# Fitting a helical minibinder to a DUF3368 surface

The site on this bacterial DUF3368 domain-containing protein poses a mixed chemical problem. Leucines on its helices offer greasy surface, but they lie among charged side chains and loops with exposed backbone. A binder has to cover the hydrocarbon while satisfying the polar groups beside it. All structures and binding effects described here are computed, and none has been measured.

Target sequence: MPKAVISDASCFILLKKIDQLDLLRKIYGSVVTTPTVMSEVRFEMPDWVVVRKPANTDLEERLRMVVDRGEASAMVLALETDDSTLILDDLRARKEARSLGIEVTGTLGVILKGKRDGCIAAVDPLIQAIRKTNFRLSKEVEEEVLRLAGESEA

Starting binder, 89 residues: MSEEEFRTLADALSILLQRLRRASGRSGASDRDSFAARLARRFDAISKRSSEDSRTREAERLVRRLLRSVSPKFRSVRRMLRRFLKRFR

A model of the two together, with the target as the first chain:
Amino acid sequence: MPKAVISDASCFILLKKIDQLDLLRKIYGSVVTTPTVMSEVRFEMPDWVVVRKPANTDLEERLRMVVDRGEASAMVLALETDDSTLILDDLRARKEARSLGIEVTGTLGVILKGKRDGCIAAVDPLIQAIRKTNFRLSKEVEEEVLRLAGESEA
Amino acid sequence: MSEEEFRTLADALSILLQRLRRASGRSGASDRDSFAARLARRFDAISKRSSEDSRTREAERLVRRLLRSVSPKFRSVRRMLRRFLKRFR
């Protein structure tokens, strides 16, 4: 069980767009992020989002060669935080984080955990809300998420 | 592995070692803080002088040595070290 949950910008942005940002609080109580991620998010963050600055600036700069700024800062913070989980959605960023030994989940994984923990009754309404945004969600991924949630149409 | 990949791994390992030292109850700053600097300099020297194959072998040897020496009670650190080993398969 992770002692800290760290998120990059994509999760905050998507959940805000579908009016489900509070889901993070319901599942985790608080979520940690970095000043760089905060600068990428263009809305006022609730007070249960804790901001911590990663210390290893050399590693952060090296990671910026392969992932974006927010992702790099969040990865360094995850390495520096005992027993953490990092919420990342970009496939290349997820691959890089896993290669550094970081425990990774994505926004869809957060939503699935929300149902598993009883914080939401169903995943499908959130999936339909996501489809109305500009977030790319393939039919294959949608079907797999619904299957994992026990909400398949068949 | 490339010189940049080796340096990235070395920095990540340095961070993990610092976490271990803090968790062991050591509180003084001077010698413990310099431990990470000494490790980084050692890795940097190796990275500049070695072939890609040699860097990969040295990185694997280091990770395996660390995994054998870290107490089982530090589950998070050991899990991360085991994930590092996947890079060498």

The binder's first helix lies across target L59, R62 and L79 and reaches D82. Its fourth helix follows target D83 and the stretch from L100 to E103. Each mutant is built on and compared with the baseline, the best design so far. Swaps always refer to binder residues.

## 1. D11E and R19K

Our calculations indicate that D11E with R19K disfavors complex formation. In the baseline, binder D11 forms a salt bridge with target R62, while binder R19 pairs with target D82 and hydrogen-bonds to the L79 backbone. The mutant cannot be placed reliably, so its contacts are unknown. Both swaps conserve charge, suggesting that reach or hydrogen-bond geometry also matters.

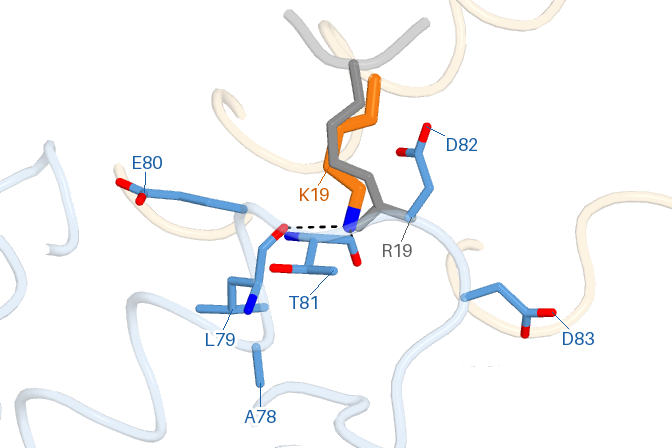
R19K near target L79, E80 and D82, with the old side chain gray, the new one orange and target residues blue. Each close-up shows one of several predicted models, with close polar atoms joined by dashes; the description keeps to bonds found in a majority of the models.

## 2. T8D and R83K

Modeled next are T8D and R83K, which appear to impair binding. Binder T8 rests against target L59, an awkward neighbor for a carboxylate. Binder R83 bridges to target E103 and hydrogen-bonds to the G101 backbone, a double role that lysine may fill less well. With no dependable model of the complex, either explanation remains possible.

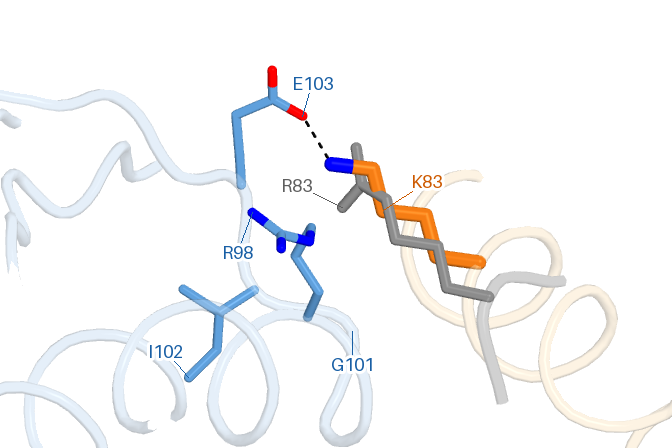
R83K beside target G101, I102 and E103.

## 3. T8I, M80N and R87Q

The change is T8I, M80N and R87Q, and the predicted verdict is strongly stabilizing. Where threonine met only target L59, binder I8 also reaches R62, L63 and L100, plausibly filling a hydrophobic patch.

On the fourth helix, binder N80 trades methionine's contacts with target L79, G101 and I102 for a hydrogen bond to the G101 backbone, while binder R83 loses its own bond there. Binder Q87 hydrogen-bonds to the backbone of target S99, which arginine only grazed. Their separate contributions are unknown, and all three swaps enter the baseline.

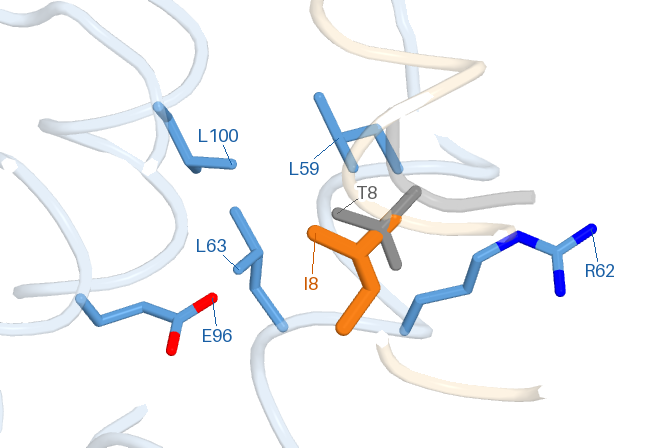
T8I among target L59, R62, L63 and L100.

## 4. I15Q and L16Y

Here I15Q with L16Y sharply lowers predicted binding. Binder I15 sits against target N56, L79 and E80, and binder L16 just brushes L79. No trustworthy arrangement emerges for the mutant. A polar amide may cover the target leucine poorly, or the tyrosine ring may crowd it.

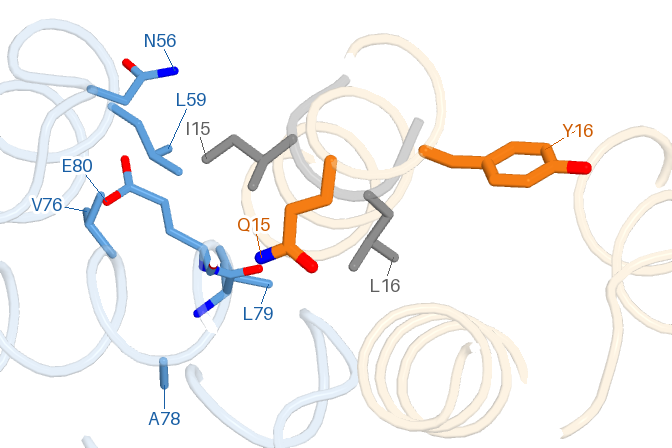
I15Q and L16Y, laid onto the earlier design's pose, near target N56, L79 and E80.

## 5. R7Y and D11E

The computed outcome of R7Y with D11E is a greatly destabilized complex. Binder R7 lies against target R62 despite their like charges, and binder D11 pairs with that same arginine. Removing the repulsion looks attractive, yet the mutant has no well-defined placement. Both mutants containing D11E fare poorly, although neither isolates it.

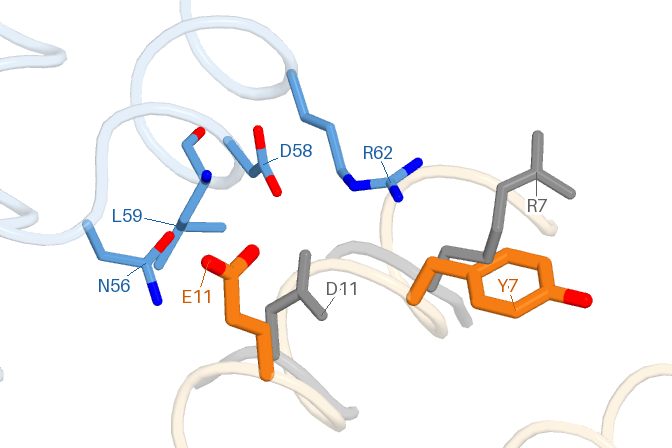
R7Y and D11E, laid onto the earlier design's pose, near target L59 and R62.

## 6. L16W and R83E

Calculations indicate that L16W with R83E strongly disfavors the complex. Binder R83 has a salt bridge to target E103, so glutamate would replace attraction with repulsion. Tryptophan also adds considerable bulk where binder L16 skims target L79. Both are plausible costs, but the modeled complex is too uncertain to show either.

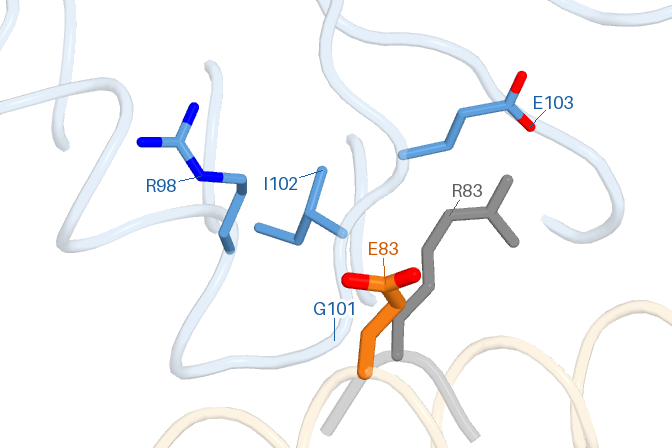
R83E, laid onto the earlier design's pose, near target G101 and E103.

## 7. D11L and L16I

When D11L and L16I are modeled, they appear to enhance binding. Binder L11 gives up aspartate's salt bridge with target R62 and lies against D58 and L59. Binder I16 settles against target L79, which leucine hardly reached. Elsewhere, binder I15 gains contact with target L59, binder R19 hydrogen-bonds to the target T81 backbone, and binder S76 to target D82.

Better coverage of the target's leucines seems to outweigh the lost ion pair. Both swaps are carried forward.

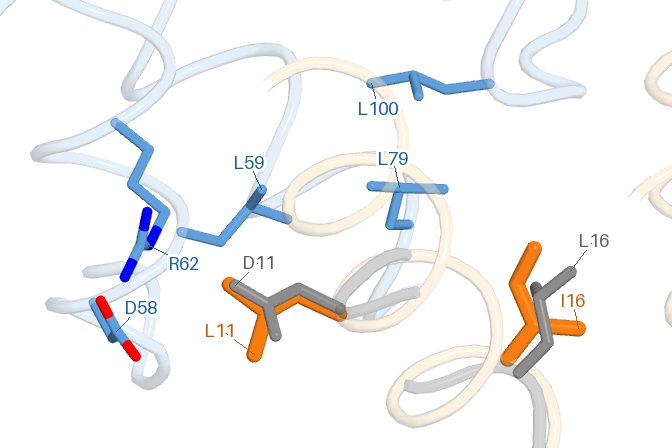
D11L and L16I near target D58, L59, R62 and L79.

## 8. F84Y and Q87T

For F84Y with Q87T, the computed verdict is strongly destabilizing. Binder F84 touches target S99, L100 and G101, whereas tyrosine retains only L100. Binder T87 still meets target S99 but lacks glutamine's backbone hydrogen bond. On the first helix, binder I8 loses target L59 and L63, and binder I15 loses L59, suggesting that the whole binder shifts.

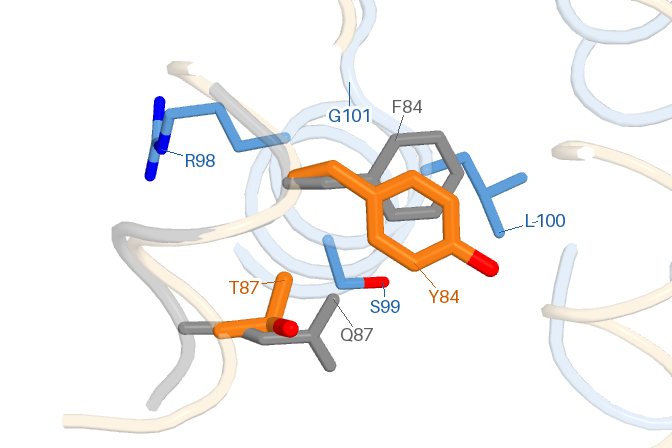
F84Y and Q87T beside target S99, L100 and G101.

## 9. R78A and F84I

Here R78A with F84I raises predicted binding. Binder I84 keeps the ring's contacts with target L100 and G101, though not S99. Binder R83 regains its hydrogen bond to the target G101 backbone, and binder Q87 reaches target R98, although the bonds to target T81, D82 and S99 from mutants 3 and 7 lapse.

A smaller hydrophobic side chain may let the helix seat better. Binder position 78 makes no lasting target contact as either residue, but an indirect effect is possible. The pair joins the baseline.

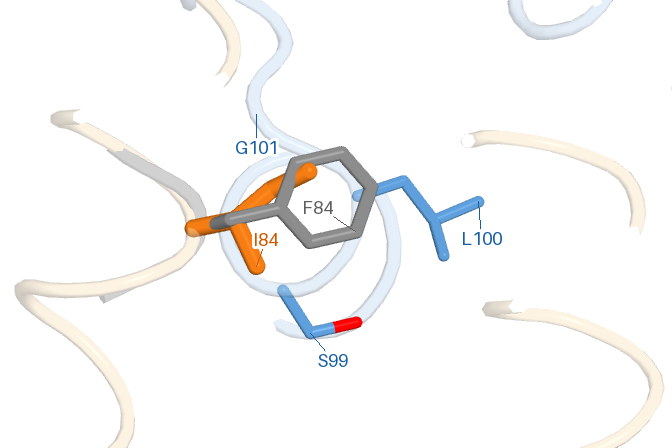
F84I beside target S99, L100 and G101.

## 10. L9F and R83A

The predicted outcome of L9F with R83A is a less stable complex. Binder position 9 only skims target L100 with either side chain. Binder A83 loses the salt bridge to target E103 and the hydrogen bond to G101, and binder I15 slips off target L59. The missing arginine is the likelier cause, since the added ring finds no new contact.

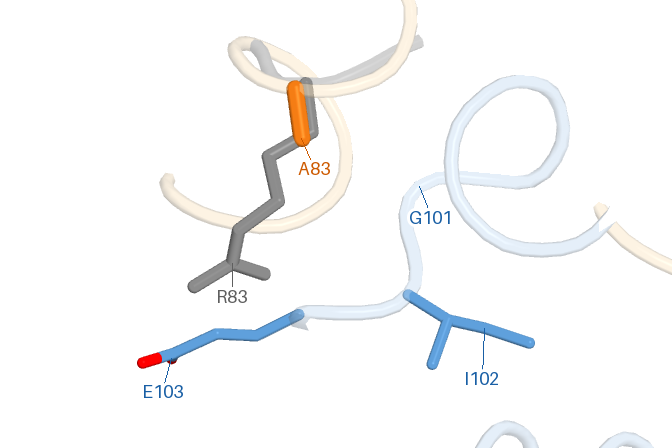
R83A near target G101, I102 and E103.

## 11. E60R and R83A

By our calculations, E60R with R83A heavily disfavors complex formation. Alanine again removes the group that links binder position 83 to target G101 and E103, and this time no reliable complex emerges. Binder E60, on the third helix, has no persistent target contact, so the contacts cannot explain any part its charge reversal plays.

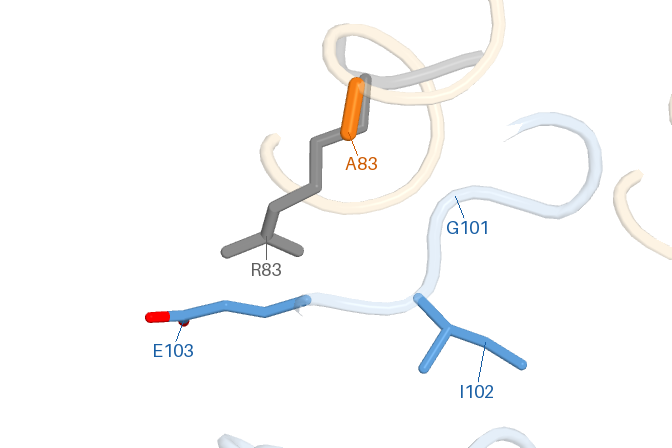
R83A, laid onto the earlier design's pose, near target G101 and E103.

## 12. R7Y and R19Q

The model of R7Y with R19Q suggests severely impaired binding. Binder R19 runs along target E80, T81 and D82, bonding to the L79 backbone and pairing with D82. Neutral glutamine cannot form that salt bridge, and tyrosine alters how binder position 7 could meet target R62. The mutant's position is unresolved, so these costs are inferred.

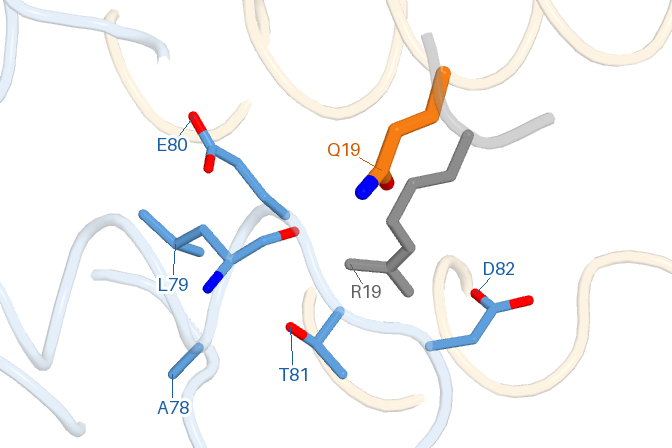
R19Q, laid onto the earlier design's pose, near target L79, E80 and D82.

## 13. I16L, N80D and Q87M

This mutant combines I16L, N80D and Q87M, and the predicted verdict is destabilizing. Restoring binder L16 loosens contact with target L79. Binder D80 loses the hydrogen bond to the target G101 backbone, as expected if asparagine donates to a carbonyl, which a carboxylate cannot do. Binder M87 keeps target S99 but loses R98. Any of these could contribute.

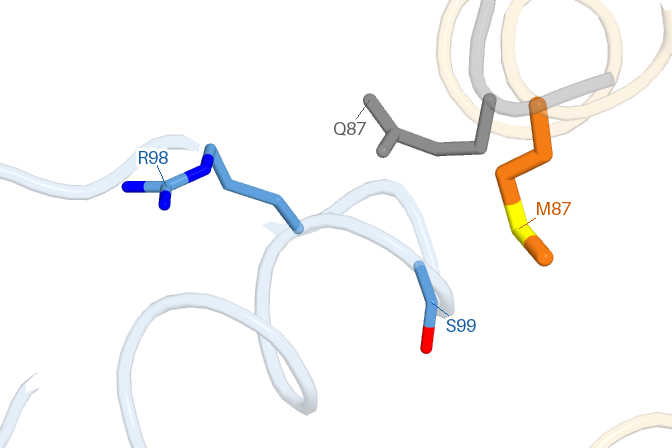
Q87M beside target R98 and S99.

## 14. R7E and I15V

Here R7E with I15V greatly lowers computed binding. Binder E7 turns the like-charge encounter with target R62 into a salt bridge. However, the shorter binder V15 no longer reaches target L59, and binder I8, A12 and I84 lose target R62, L79 and G101, respectively. The new ion pair apparently cannot offset the looser packing.

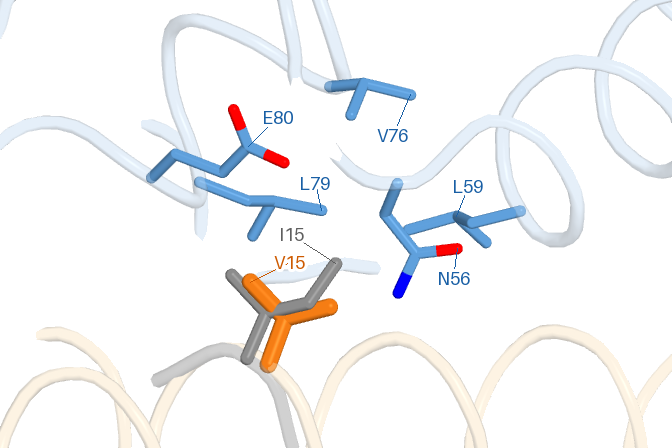
I15V among target N56, L59, L79 and E80.

## 15. R19Y and Q87M

The modeled outcome of R19Y with Q87M is a far less stable complex. Tyrosine cannot reproduce the charge pairing of binder R19 with target D82, and methionine removes the binder amide beside target R98 and S99. The mutant cannot be positioned with confidence. Lysine, glutamine and tyrosine at position 19 now share this result, though always alongside another swap.

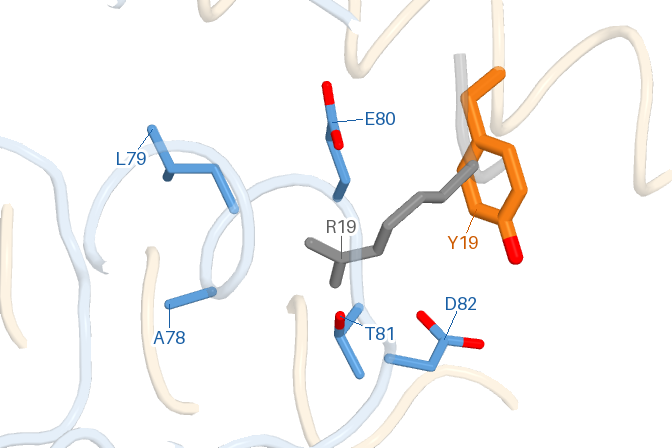
R19Y, laid onto the earlier design's pose, near target L79, E80 and D82.

## 16. I84L and Q87A

Calculations indicate that I84L with Q87A is roughly neutral toward complex formation. Binder L84 touches target L100 and G101 just as isoleucine does, and binder A87 retains target S99 while losing R98. Binder R83 drops its hydrogen bond to target G101 as binder S76 gains one to target D82. Both swapped positions seem to allow some latitude, and the baseline stays.

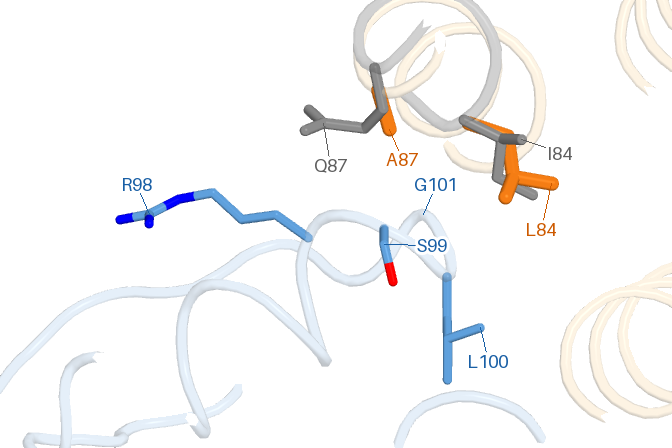
I84L and Q87A along target R98, S99, L100 and G101.

## 17. L11I and S76E

Modeled in this case are L11I and S76E, which appear to impair binding greatly. Binder S76 sits against target D82 and D83 and hydrogen-bonds to the D83 backbone, so glutamate would bring a negative charge to an acidic loop. Isoleucine's branching may also alter how binder position 11 fits target D58 and L59. Without a credible complex, the effects cannot be separated.

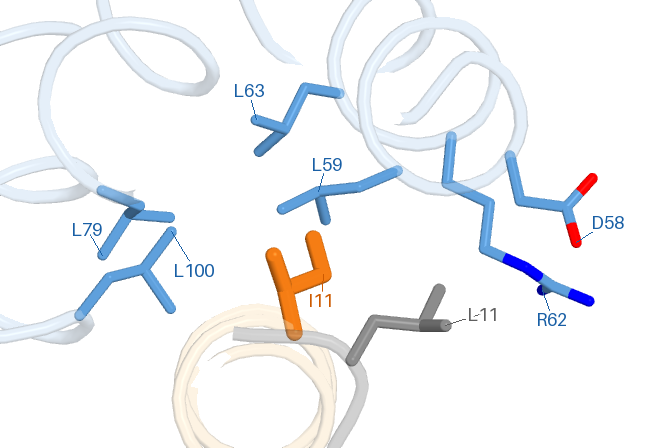
L11I, laid onto the earlier design's pose, near target D58, L59 and R62.

## 18. I15V and N80I

For I15V with N80I, the computed verdict is destabilizing. Binder V15 again falls short of target L59, and binder A12 again loses target L79. The repetition suggests that isoleucine's extra carbon helps seat the first helix. Binder I80 touches target G101, but its side chain cannot make asparagine's hydrogen bond.

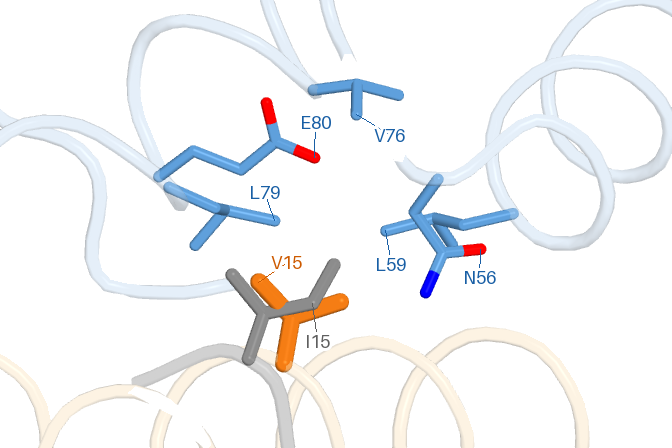
I15V near target N56, L59, V76, L79 and E80.

## What this target wants from a binder

The best design is mutant 9, which carries T8I, D11L, L16I, R78A, M80N, F84I and R87Q. It has a confidently modeled interface and is predicted to bind far better than the starting design.

Final binder: MSEEEFRILALALSIILQRLRRASGRSGASDRDSFAARLARRFDAISKRSSEDSRTREAERLVRRLLRSVSPKFRSVARNLRRILKQFR

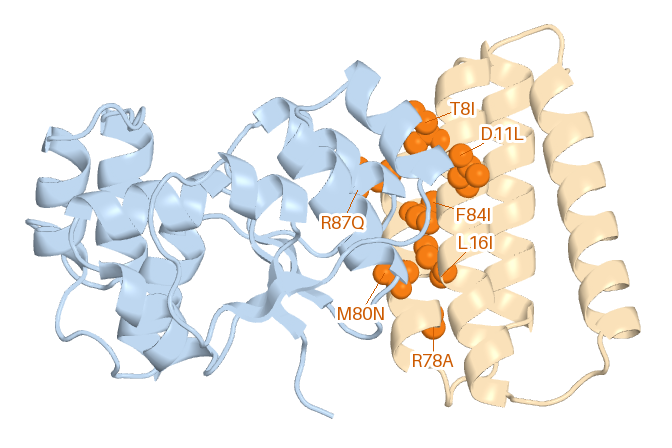
The final complex, with the target pale blue, the binder pale orange and side chains that differ from the start as orange spheres.

Because the swaps come in groups, the preferences at single positions are inferences. The predictions favor an aliphatic face on the binder's first helix, with I8, L11, A12, I15 and I16 covering target L59, L79 and L100. On the fourth helix, isoleucine or leucine at position 84 suits target L100 and G101.

Around that core, the predictions favor polar groups matched to the target's loops. Binder R19 and R83 each combine a backbone hydrogen bond with a salt bridge, to target D82 and E103 respectively, and every mutant replacing either is predicted to bind less well. Binder N80 and S76 bond to the backbone of target G101 and D83. Binder E4 and R79 pair with target R62 and D83, though neither is varied.

The predictions argue against shortening binder I15 or making it polar, against large rings at position 16 or tyrosine at 84, and against acidic residues at 8, 76, 80 or 83. Nor do they reward pursuing a salt bridge to target R62 at the expense of close hydrophobic packing.